Researcher: How does a nanobody grip a surface that mixes acidic loops, greasy side chains and a strand flanked by basic groups? Burying a charge costs water, so each needs a suitable partner. The target is the small subunit of acetolactate synthase from Gammaproteobacteria.

Target sequence: MRRILSVLLENESGALSRVIGLFSQRGYNIESLTVAPTDDPTLSRMTIQTVGDEKVLEQIEKQLHKLVDVLRVSELGQGAHVRGKSCW

Starting nanobody: QVQLVESGGGLVQAGGSLRLSCAASGISLKRFSVAWYRQDPGKQRALVARISRKGRIYYDDSVKGRFTISRDNAKNTVHLQMNSLKPEDTAVYYCNALGRRGPGEYWGQGTQVTVSS

Here is the predicted structure of the unmutated complex.
């Protein structure tokens, strides 16, 4: 039940901390987390490997979207692996 | 129906100015990170400028000091003021809007900018 989330973030002070805090506060698993630049230096991509079923992943996505700095959340391996703007 | 429509392109002599506009319908641009991209024939689109939802602005180094991106939420538009234009600024310019929900990304049809020497 390993799941991989791609999170597109606006580069804002505290954005990374807020995502990590959300996972910690709710006890969501983080197996790994990587932050990388995008073609747009105002945007960063965070890749999170976590463990959970579909219900847990849905909750993680909903909670991430409540964060003001999060633009998009998508799961890798669900056909959202296209390079380009629509799959951030 | 979401639509982004660019305008303000055209032919101008080197050293001149143009003001590009991106007008949106079906979405409120205040909720979007909005950018201008350019495309040269046979190449991928390249970021020229972006204004975030919170008003932070980025410019590509090649246009800093010459171009100004601005947002007018009341008119639901974003502009690119292009000053001191050079022949190498010649390209098709596209408006791009990135948001949080739905498809999340929208593009306009593009507007041609041609700078003659």
């Amino acid at each position: 039940m390993r799941r991989i989330l791609s999170v597109l973030l606006e580069n804002e002070s505290g954005a990374l901390s807020r995502v990590i805090g959300l996972f910690s506060q709710r006890g969501y698993n983080i197996e790994s987390l990587t932050v990388a630049p995008t073609d747009d230096p105002t945007l960063s991509r965070m890749t999170i490997q976590t463990v959970g079923d579909e219900k847990v992943l849905e909750q993680i996505e909903k909670q991430l979207h409540k964060l003001v700095d999060v633009l998009r959340v998508s799961e890798l391996g669900q056909g959202a692996h296209v390079r380009g703007k629509s799959c951030w | 129906q979401v639509q982004l429509v660019e305008s303000g392109g055209g032919l101008v002599q080197a050293g001149g100015s143009l003001r590009l506009s991106c007008a949106a319908s079906g979405i409120s641009l205040k909720r979007f990170s909005v950018a201008w991209y350019r495309q040269d024939p046979g190449k991928q689109r390249a970021l020229v400028a972006r204004i975030s939802r919170k008003g932070r602005i980025y410019y590509d180094d090649s246009v800093k000091g010459r171009f100004t991106i601005s947002r007018d939420n009341a008119k639901n538009t974003v502009h690119l003021q292009m000053n001191s234009l050079k022949p190498e600024d010649t390209a098709v310019y596209y408006c791009n809007a990135l948001g949080r929900r739905g498809p999340g990304e929208y593009w306009g049809q593009g507007t041609q900018v041609t700078v003659s020497s």

Modeller: Every structure and effect here is a computer prediction, with no lab measurement behind it. Numbering runs sequentially along each chain, without an antibody scheme. The starting nanobody is our working design, and the prediction cannot place it reliably on the target.

Researcher: The first step pairs R50H in the binder's CDR2 with G104L in CDR3. What happens?

Modeller: Neither original residue has contacts we can trust, and the pair is a predicted loss. The placement remains uncertain, so the structure offers no explanation. We keep the start.

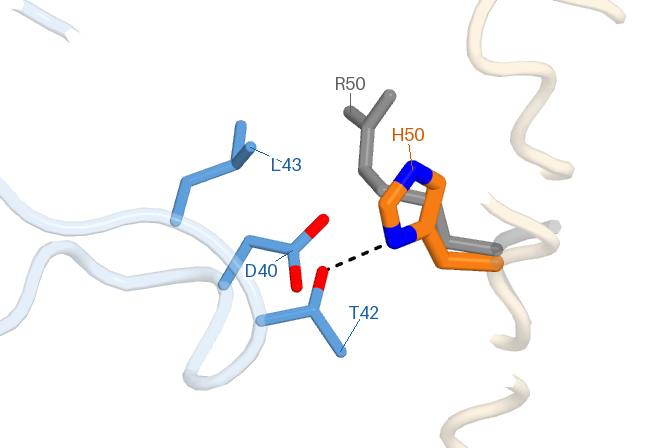
R50H near target D40, T42 and L43, with the old side chain gray, the new one orange and target residues blue. Here and below, any dashes link polar atoms that lie close in one sampled model; only those that persist from model to model count as bonds in the text.

Researcher: What about G102I in CDR3?

Modeller: G102 also has no known partner. The substitution is predicted to be harmless but brings no gain. Adding a branched hydrophobic side chain leaves the binding mode unresolved, and we do not keep it.

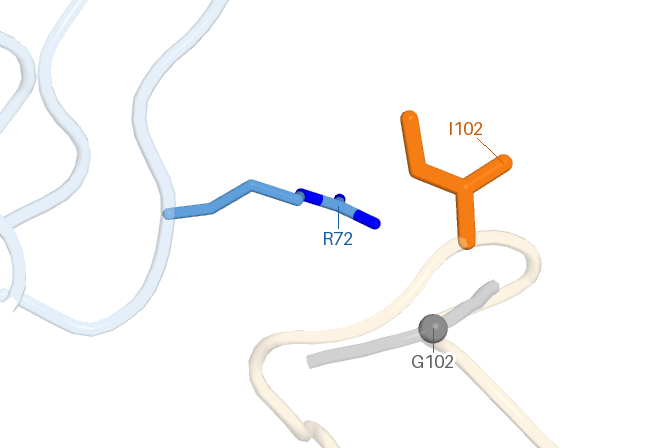
G102I with target R72.

Researcher: And two acids in CDR3, R101E and P103D?

Modeller: Again the old residues have no dependable contacts. This is a predicted gain and becomes the working design. A pose emerges: E101 hydrogen-bonds to target H65, rests against H65 and R72, and pairs backbone to backbone with L71. D103 finds no lasting partner. An acid plausibly suits the neighbourhood of target R72 better than another arginine, though removing proline could also help the loop adjust.

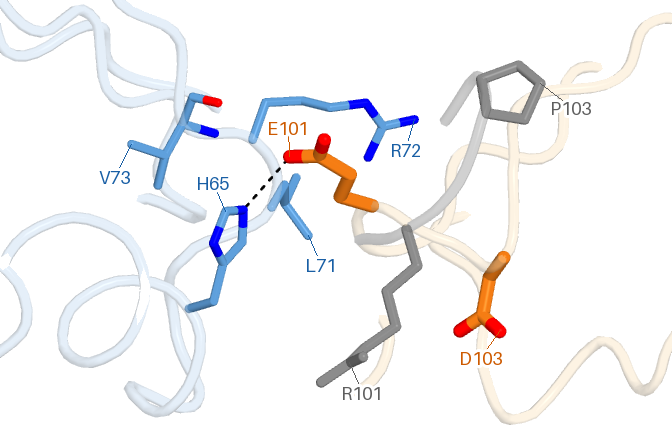
R101E and P103D with target H65, L71, R72 and V73.

Researcher: How do R56S and Y58R in CDR2 fare with R100W in CDR3?

Modeller: R56 forms a salt bridge with target E12 and hydrogen-bonds to the backbone of N11 and T42. Y58 lies against target P41 and T42. R100 bonds to backbone at target H65, L67 and V70, touches L71, and links to R72 through its own backbone. The trio is a large predicted loss, and we discard it. The pose is no longer reliable, perhaps because so many contacts are disturbed together.

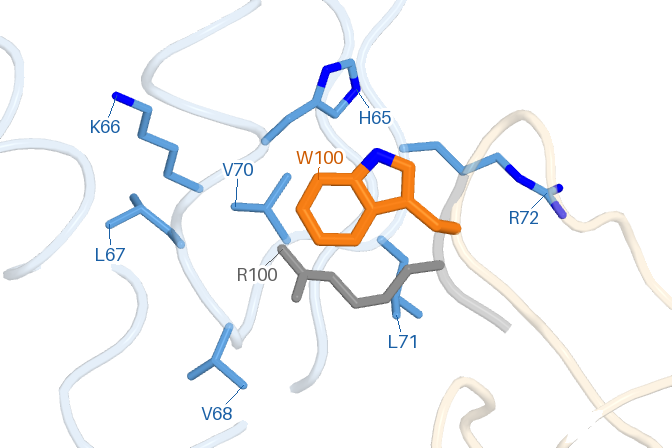
R100W with target H65, L67, V70, L71 and R72.

Researcher: What of S33T in CDR1 with G99L in CDR3?

Modeller: S33 only grazes target E10, while the backbone of G99 hydrogen-bonds to target R72. These are predicted to be very harmful, so neither stays. No trustworthy placement survives. Leucine may crowd the loop where it meets the target strand, but threonine's share is unknown.

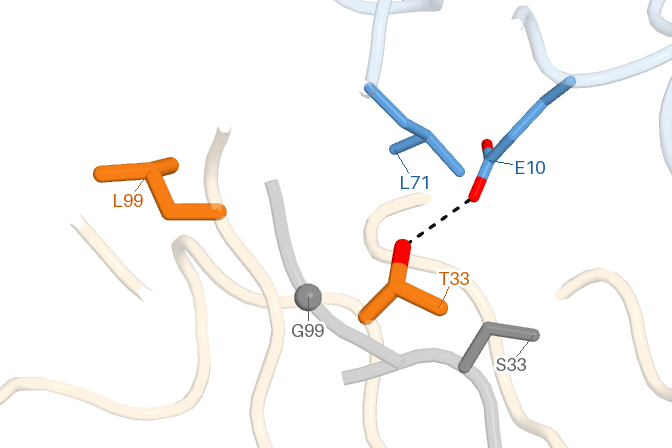
G99L and S33T with target E10 and L71.

Researcher: Suppose R56S comes with G99H?

Modeller: That replaces the arginine paired with target E12 and the glycine bonded to target R72. The predicted loss is large, and the working design stands. With the pose uncertain again, we cannot tell whether the missing charge or the added ring matters more.

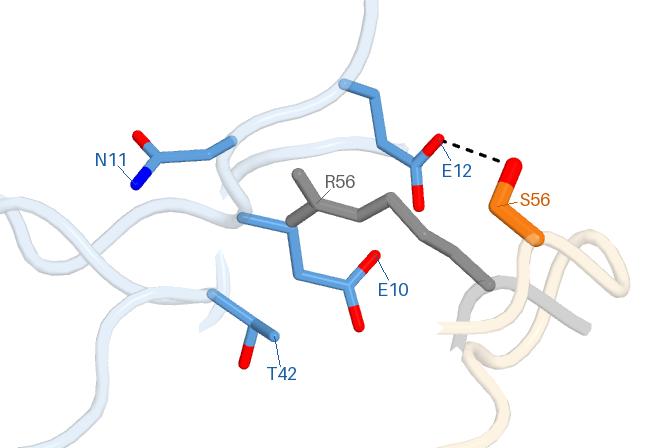
R56S with target E10, N11, E12 and T42.

Researcher: And S33R alone?

Modeller: S33 has just that faint contact with target E10. Arginine is predicted to be helpful, and we carry it forward. R33 forms salt bridges with target E10 and D40, hydrogen-bonds to T42 and leans on L43. Its reach and broad charged tip probably let it span two acids that serine cannot. The binder's R50 gives up its bridge to D40, R53 its bridge to E10, and R100 its contact with L71, yet the exchange is favorable overall.

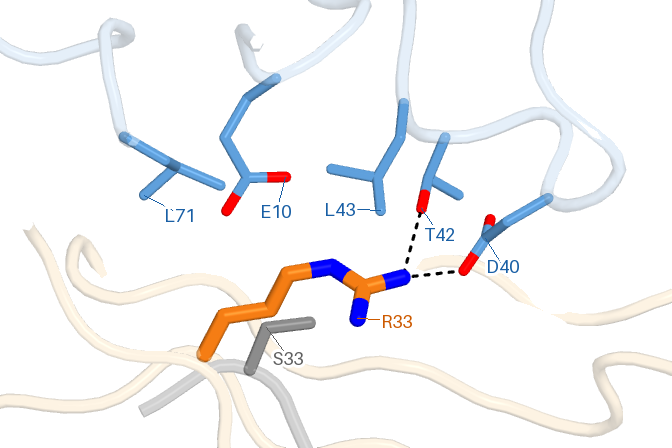
S33R with target E10, D40, T42, L43 and L71.

Researcher: How about R33K with G99A?

Modeller: R33 holds those two target acids, and G99 still bonds to target R72. Conservative as they look, the substitutions bring a large predicted loss and are dropped. The binder cannot be placed with confidence. Lysine keeps the charge but offers fewer hydrogen-bonding directions, and alanine restricts the backbone more than glycine. Either could be responsible.

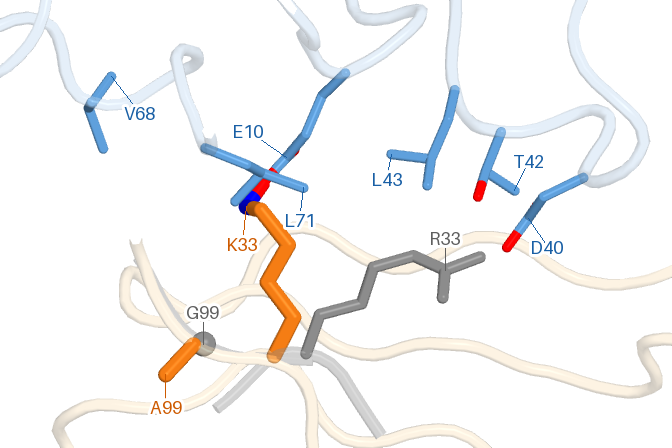
R33K and G99A with target E10, D40, T42, L43 and L71.

Researcher: What follows from R50P, R53Q and R56Y, all in CDR2?

Modeller: R50 now bridges target E10 and E12 and touches T42. R53 hydrogen-bonds to the backbone of target V68, and R56 pairs with E12. The set is predicted to be harmful and is not kept. The binder docks differently, with P50 brushing target H65, Q53 brushing E10, and Y56 against L8 and L71. Stripping three positive charges probably weakens the attraction to the acidic patch, and proline may also distort the binder.

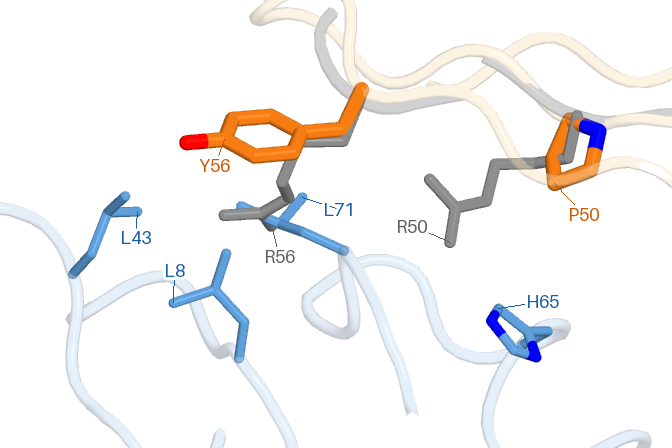
R56Y and R50P with target L8, L43, H65 and L71, the old binder laid onto the new pose.

Researcher: What about K54V in CDR2 with G104Y?

Modeller: K54 rests on target V68, and the backbone of G104 hydrogen-bonds to target R72. The result is a predicted loss, so we keep neither. V54 hardly reaches V68, Y104 has no stable partner, and G99 also loses its bond to R72. Valine may be too short, while tyrosine may shift CDR3.

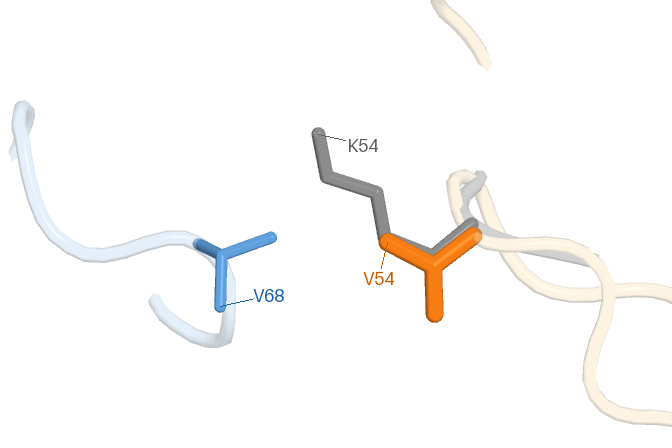
K54V with target V68.

Researcher: And R53V, G99E and E101W together?

Modeller: R53 bonds to the backbone of target V68, and G99 to R72. E101 touches target H65 and bonds to the backbone of L71 and V73. This combination is predicted to be harmful, and we leave it. V53 loses touch with the target, and W101 retains only the H65 contact. L98 leaves target L71, although R100 reaches it and G102 gains a bond to R72. E99 keeps its backbone bond, so glycine is not essential for that link. The lost bonds at 53 and 101 are plausible causes.

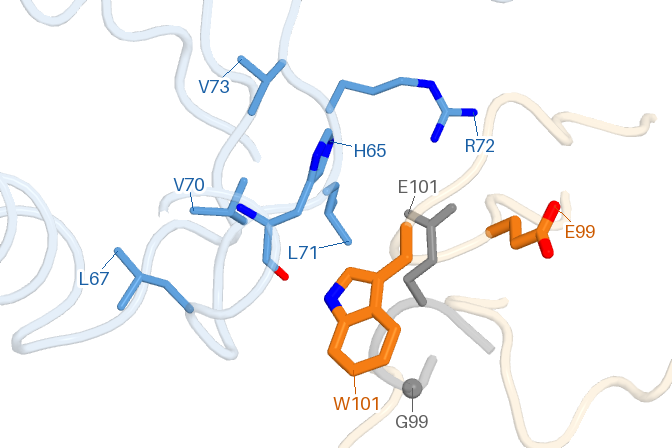
E101W and G99E with target H65, V70, L71, R72 and V73.

Researcher: How does R53P do with L98M and G99R in CDR3?

Modeller: Besides the bonds from R53 and G99, this touches L98, which sits against target L43 and L71. It gives a predicted loss and is set aside. M98 contacts target L8 and L71, while P53 merely skims E10 and R99 skims L71. R100 gains contact with target V68 but loses its bond to H65, and E101 loses its backbone pairing with L71. CDR3 seems to slip along the target strand.

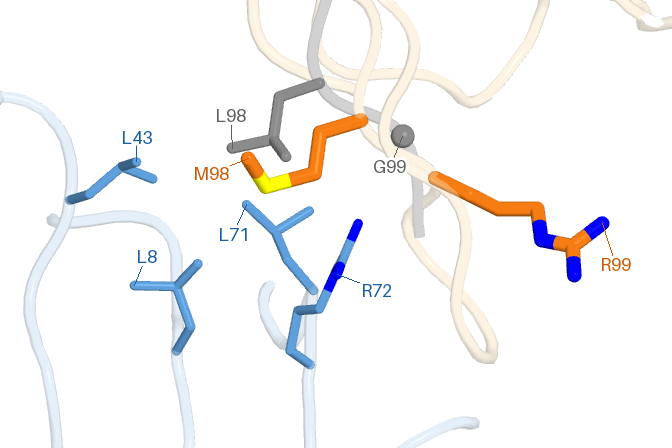
L98M and G99R with target L8, L43, L71 and R72.

Researcher: What happens with R50G and L98T?

Modeller: R50 pairs with target E10 and E12, and L98 covers the two target leucines. The pair is predicted to be very harmful and is rejected. No dependable pose remains. Shortening both side chains probably sacrifices charge pairing and hydrophobic burial at once.

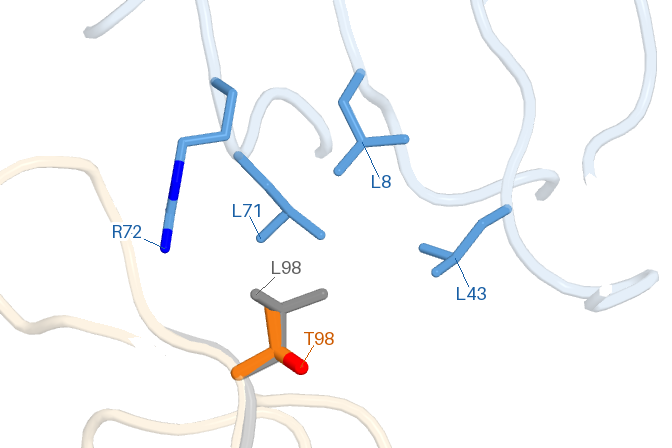
L98T with target L8, L43, L71 and R72, the variant laid onto the earlier design's pose.

Researcher: And R33T with S52Y in CDR2 and G104D?

Modeller: R33 spans target E10 and D40, S52 lightly touches E10, and G104 bonds to R72. Here we get a large predicted loss, leaving the working design unchanged. The placement becomes unreliable. Threonine cannot reproduce arginine's salt bridges, though the bulk at 52 and the acid at 104 may contribute too.

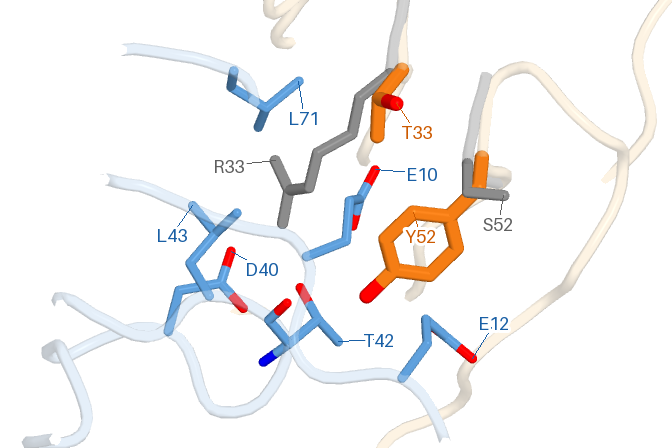
R33T and S52Y with target E10, E12, D40, T42 and L43, the variant laid onto the earlier design's pose.

Researcher: What about R56Q with R100Y?

Modeller: R56 pairs with target E12. R100 bonds to the backbone of target H65 and, through its own backbone, to R72. The substitutions are predicted to be harmful and are not adopted. Q56 still touches E12, without a salt bridge. Y100 keeps the R72 link but only rests against H65. New contacts from R53 to target V70 and L71 apparently fail to compensate.

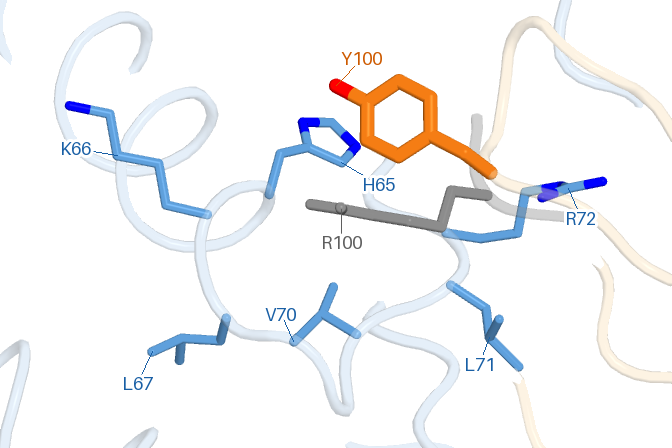
R100Y with target H65, L67, V70, L71 and R72.

Researcher: How do R33N and S52H fare?

Modeller: They replace the arginine between target E10 and D40 and the serine at the edge of E10. That is a predicted loss, so both go. N33 makes only glancing contacts with target E10, L43 and L71. H52 hydrogen-bonds to E10 and R50 regains D40, but R50 leaves target T42 and framework L47 leaves P41. The replacements probably cannot match one arginine tying the patch together.

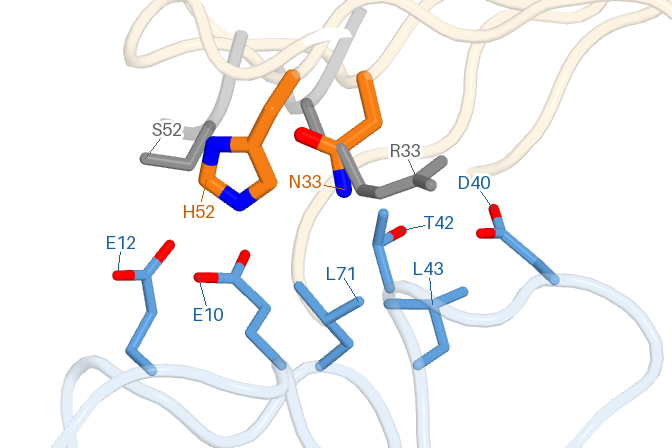
R33N and S52H with target E10, E12, D40, T42 and L43.

Researcher: And Y58F alone?

Modeller: Y58 lies against target P41 and T42. Removing its hydroxyl is predicted to be harmless, without any gain, so tyrosine stays. F58 keeps both contacts, and R53 adds a backbone bond to target E10. The ring appears to do the work here.

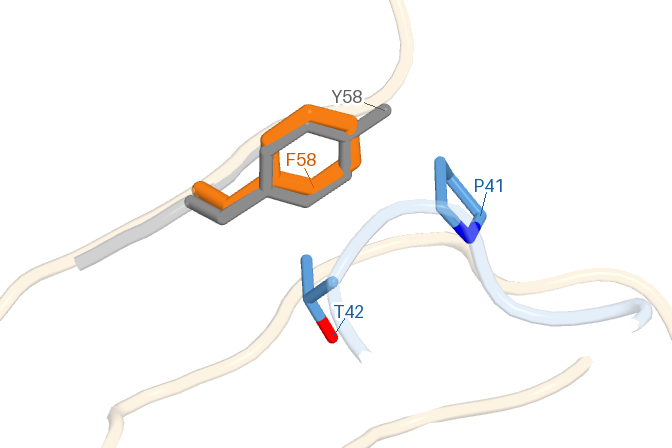
Y58F with target P41 and T42.

Researcher: What about K54R and R56S with E105N in CDR3?

Modeller: K54 rests on target V68, R56 pairs with E12, and E105 just brushes R72. Together they give a predicted gain and become the working design. R54 touches target E12 and V68 and forms a salt bridge with D69, despite the nearby positive R18. S56 and S52 hydrogen-bond to E12, R53 adds a backbone bond to E10 and contact with V68, and N105 remains peripheral. The new bridge and serine bonds may outweigh the lost arginine, but no substitution can be credited alone. R56S also appears in two large losses, so its companions or the surrounding design evidently matter.

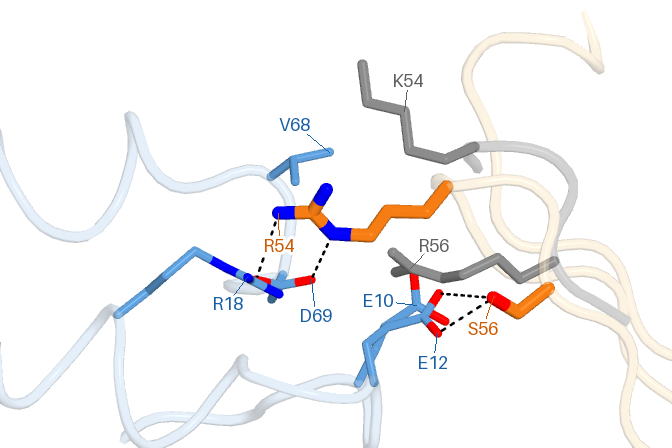
K54R and R56S with target E10, E12, R18, V68 and D69.

Researcher: Which design comes out best, and what does this target want?

Modeller: That last one, carrying S33R, K54R, R56S, R101E, P103D and E105N. It is a large predicted gain over the start, with moderate confidence in its interface.

Final nanobody: QVQLVESGGGLVQAGGSLRLSCAASGISLKRFRVAWYRQDPGKQRALVARISRRGSIYYDDSVKGRFTISRDNAKNTVHLQMNSLKPEDTAVYYCNALGREGDGNYWGQGTQVTVSS

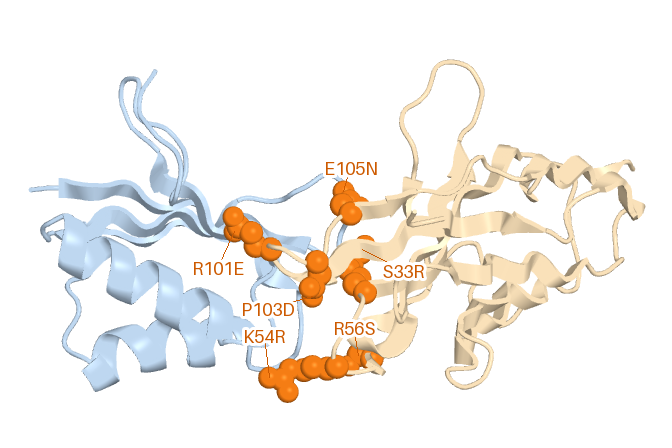
The final complex, with the target pale blue, the binder pale orange and side chains that differ from the start as orange spheres.

Modeller: The predictions favor long basic side chains and small hydrogen-bond donors facing the target's acids. Binder R33, the only substitution shown to help by itself, spans E10 and D40. R54 reaches D69, S52 and S56 meet E12, and R53 bonds to E10 and V68. Around the target's D40 to T42 loop, they favor framework Y37 and L47, R50, and an aromatic ring at 58, with or without a hydroxyl.

Along the target's L71 to V73 strand, they favor hydrophobic L98, glycine at 99 and glutamate at 101, with backbone hydrogen bonds intact. They disfavor combinations that replace R33, strip CDR2 of several arginines, put aromatics at 100 or 101, or add side chains at 99 or 104. Those warnings come from grouped substitutions, so they mark risky positions without settling the blame for any one.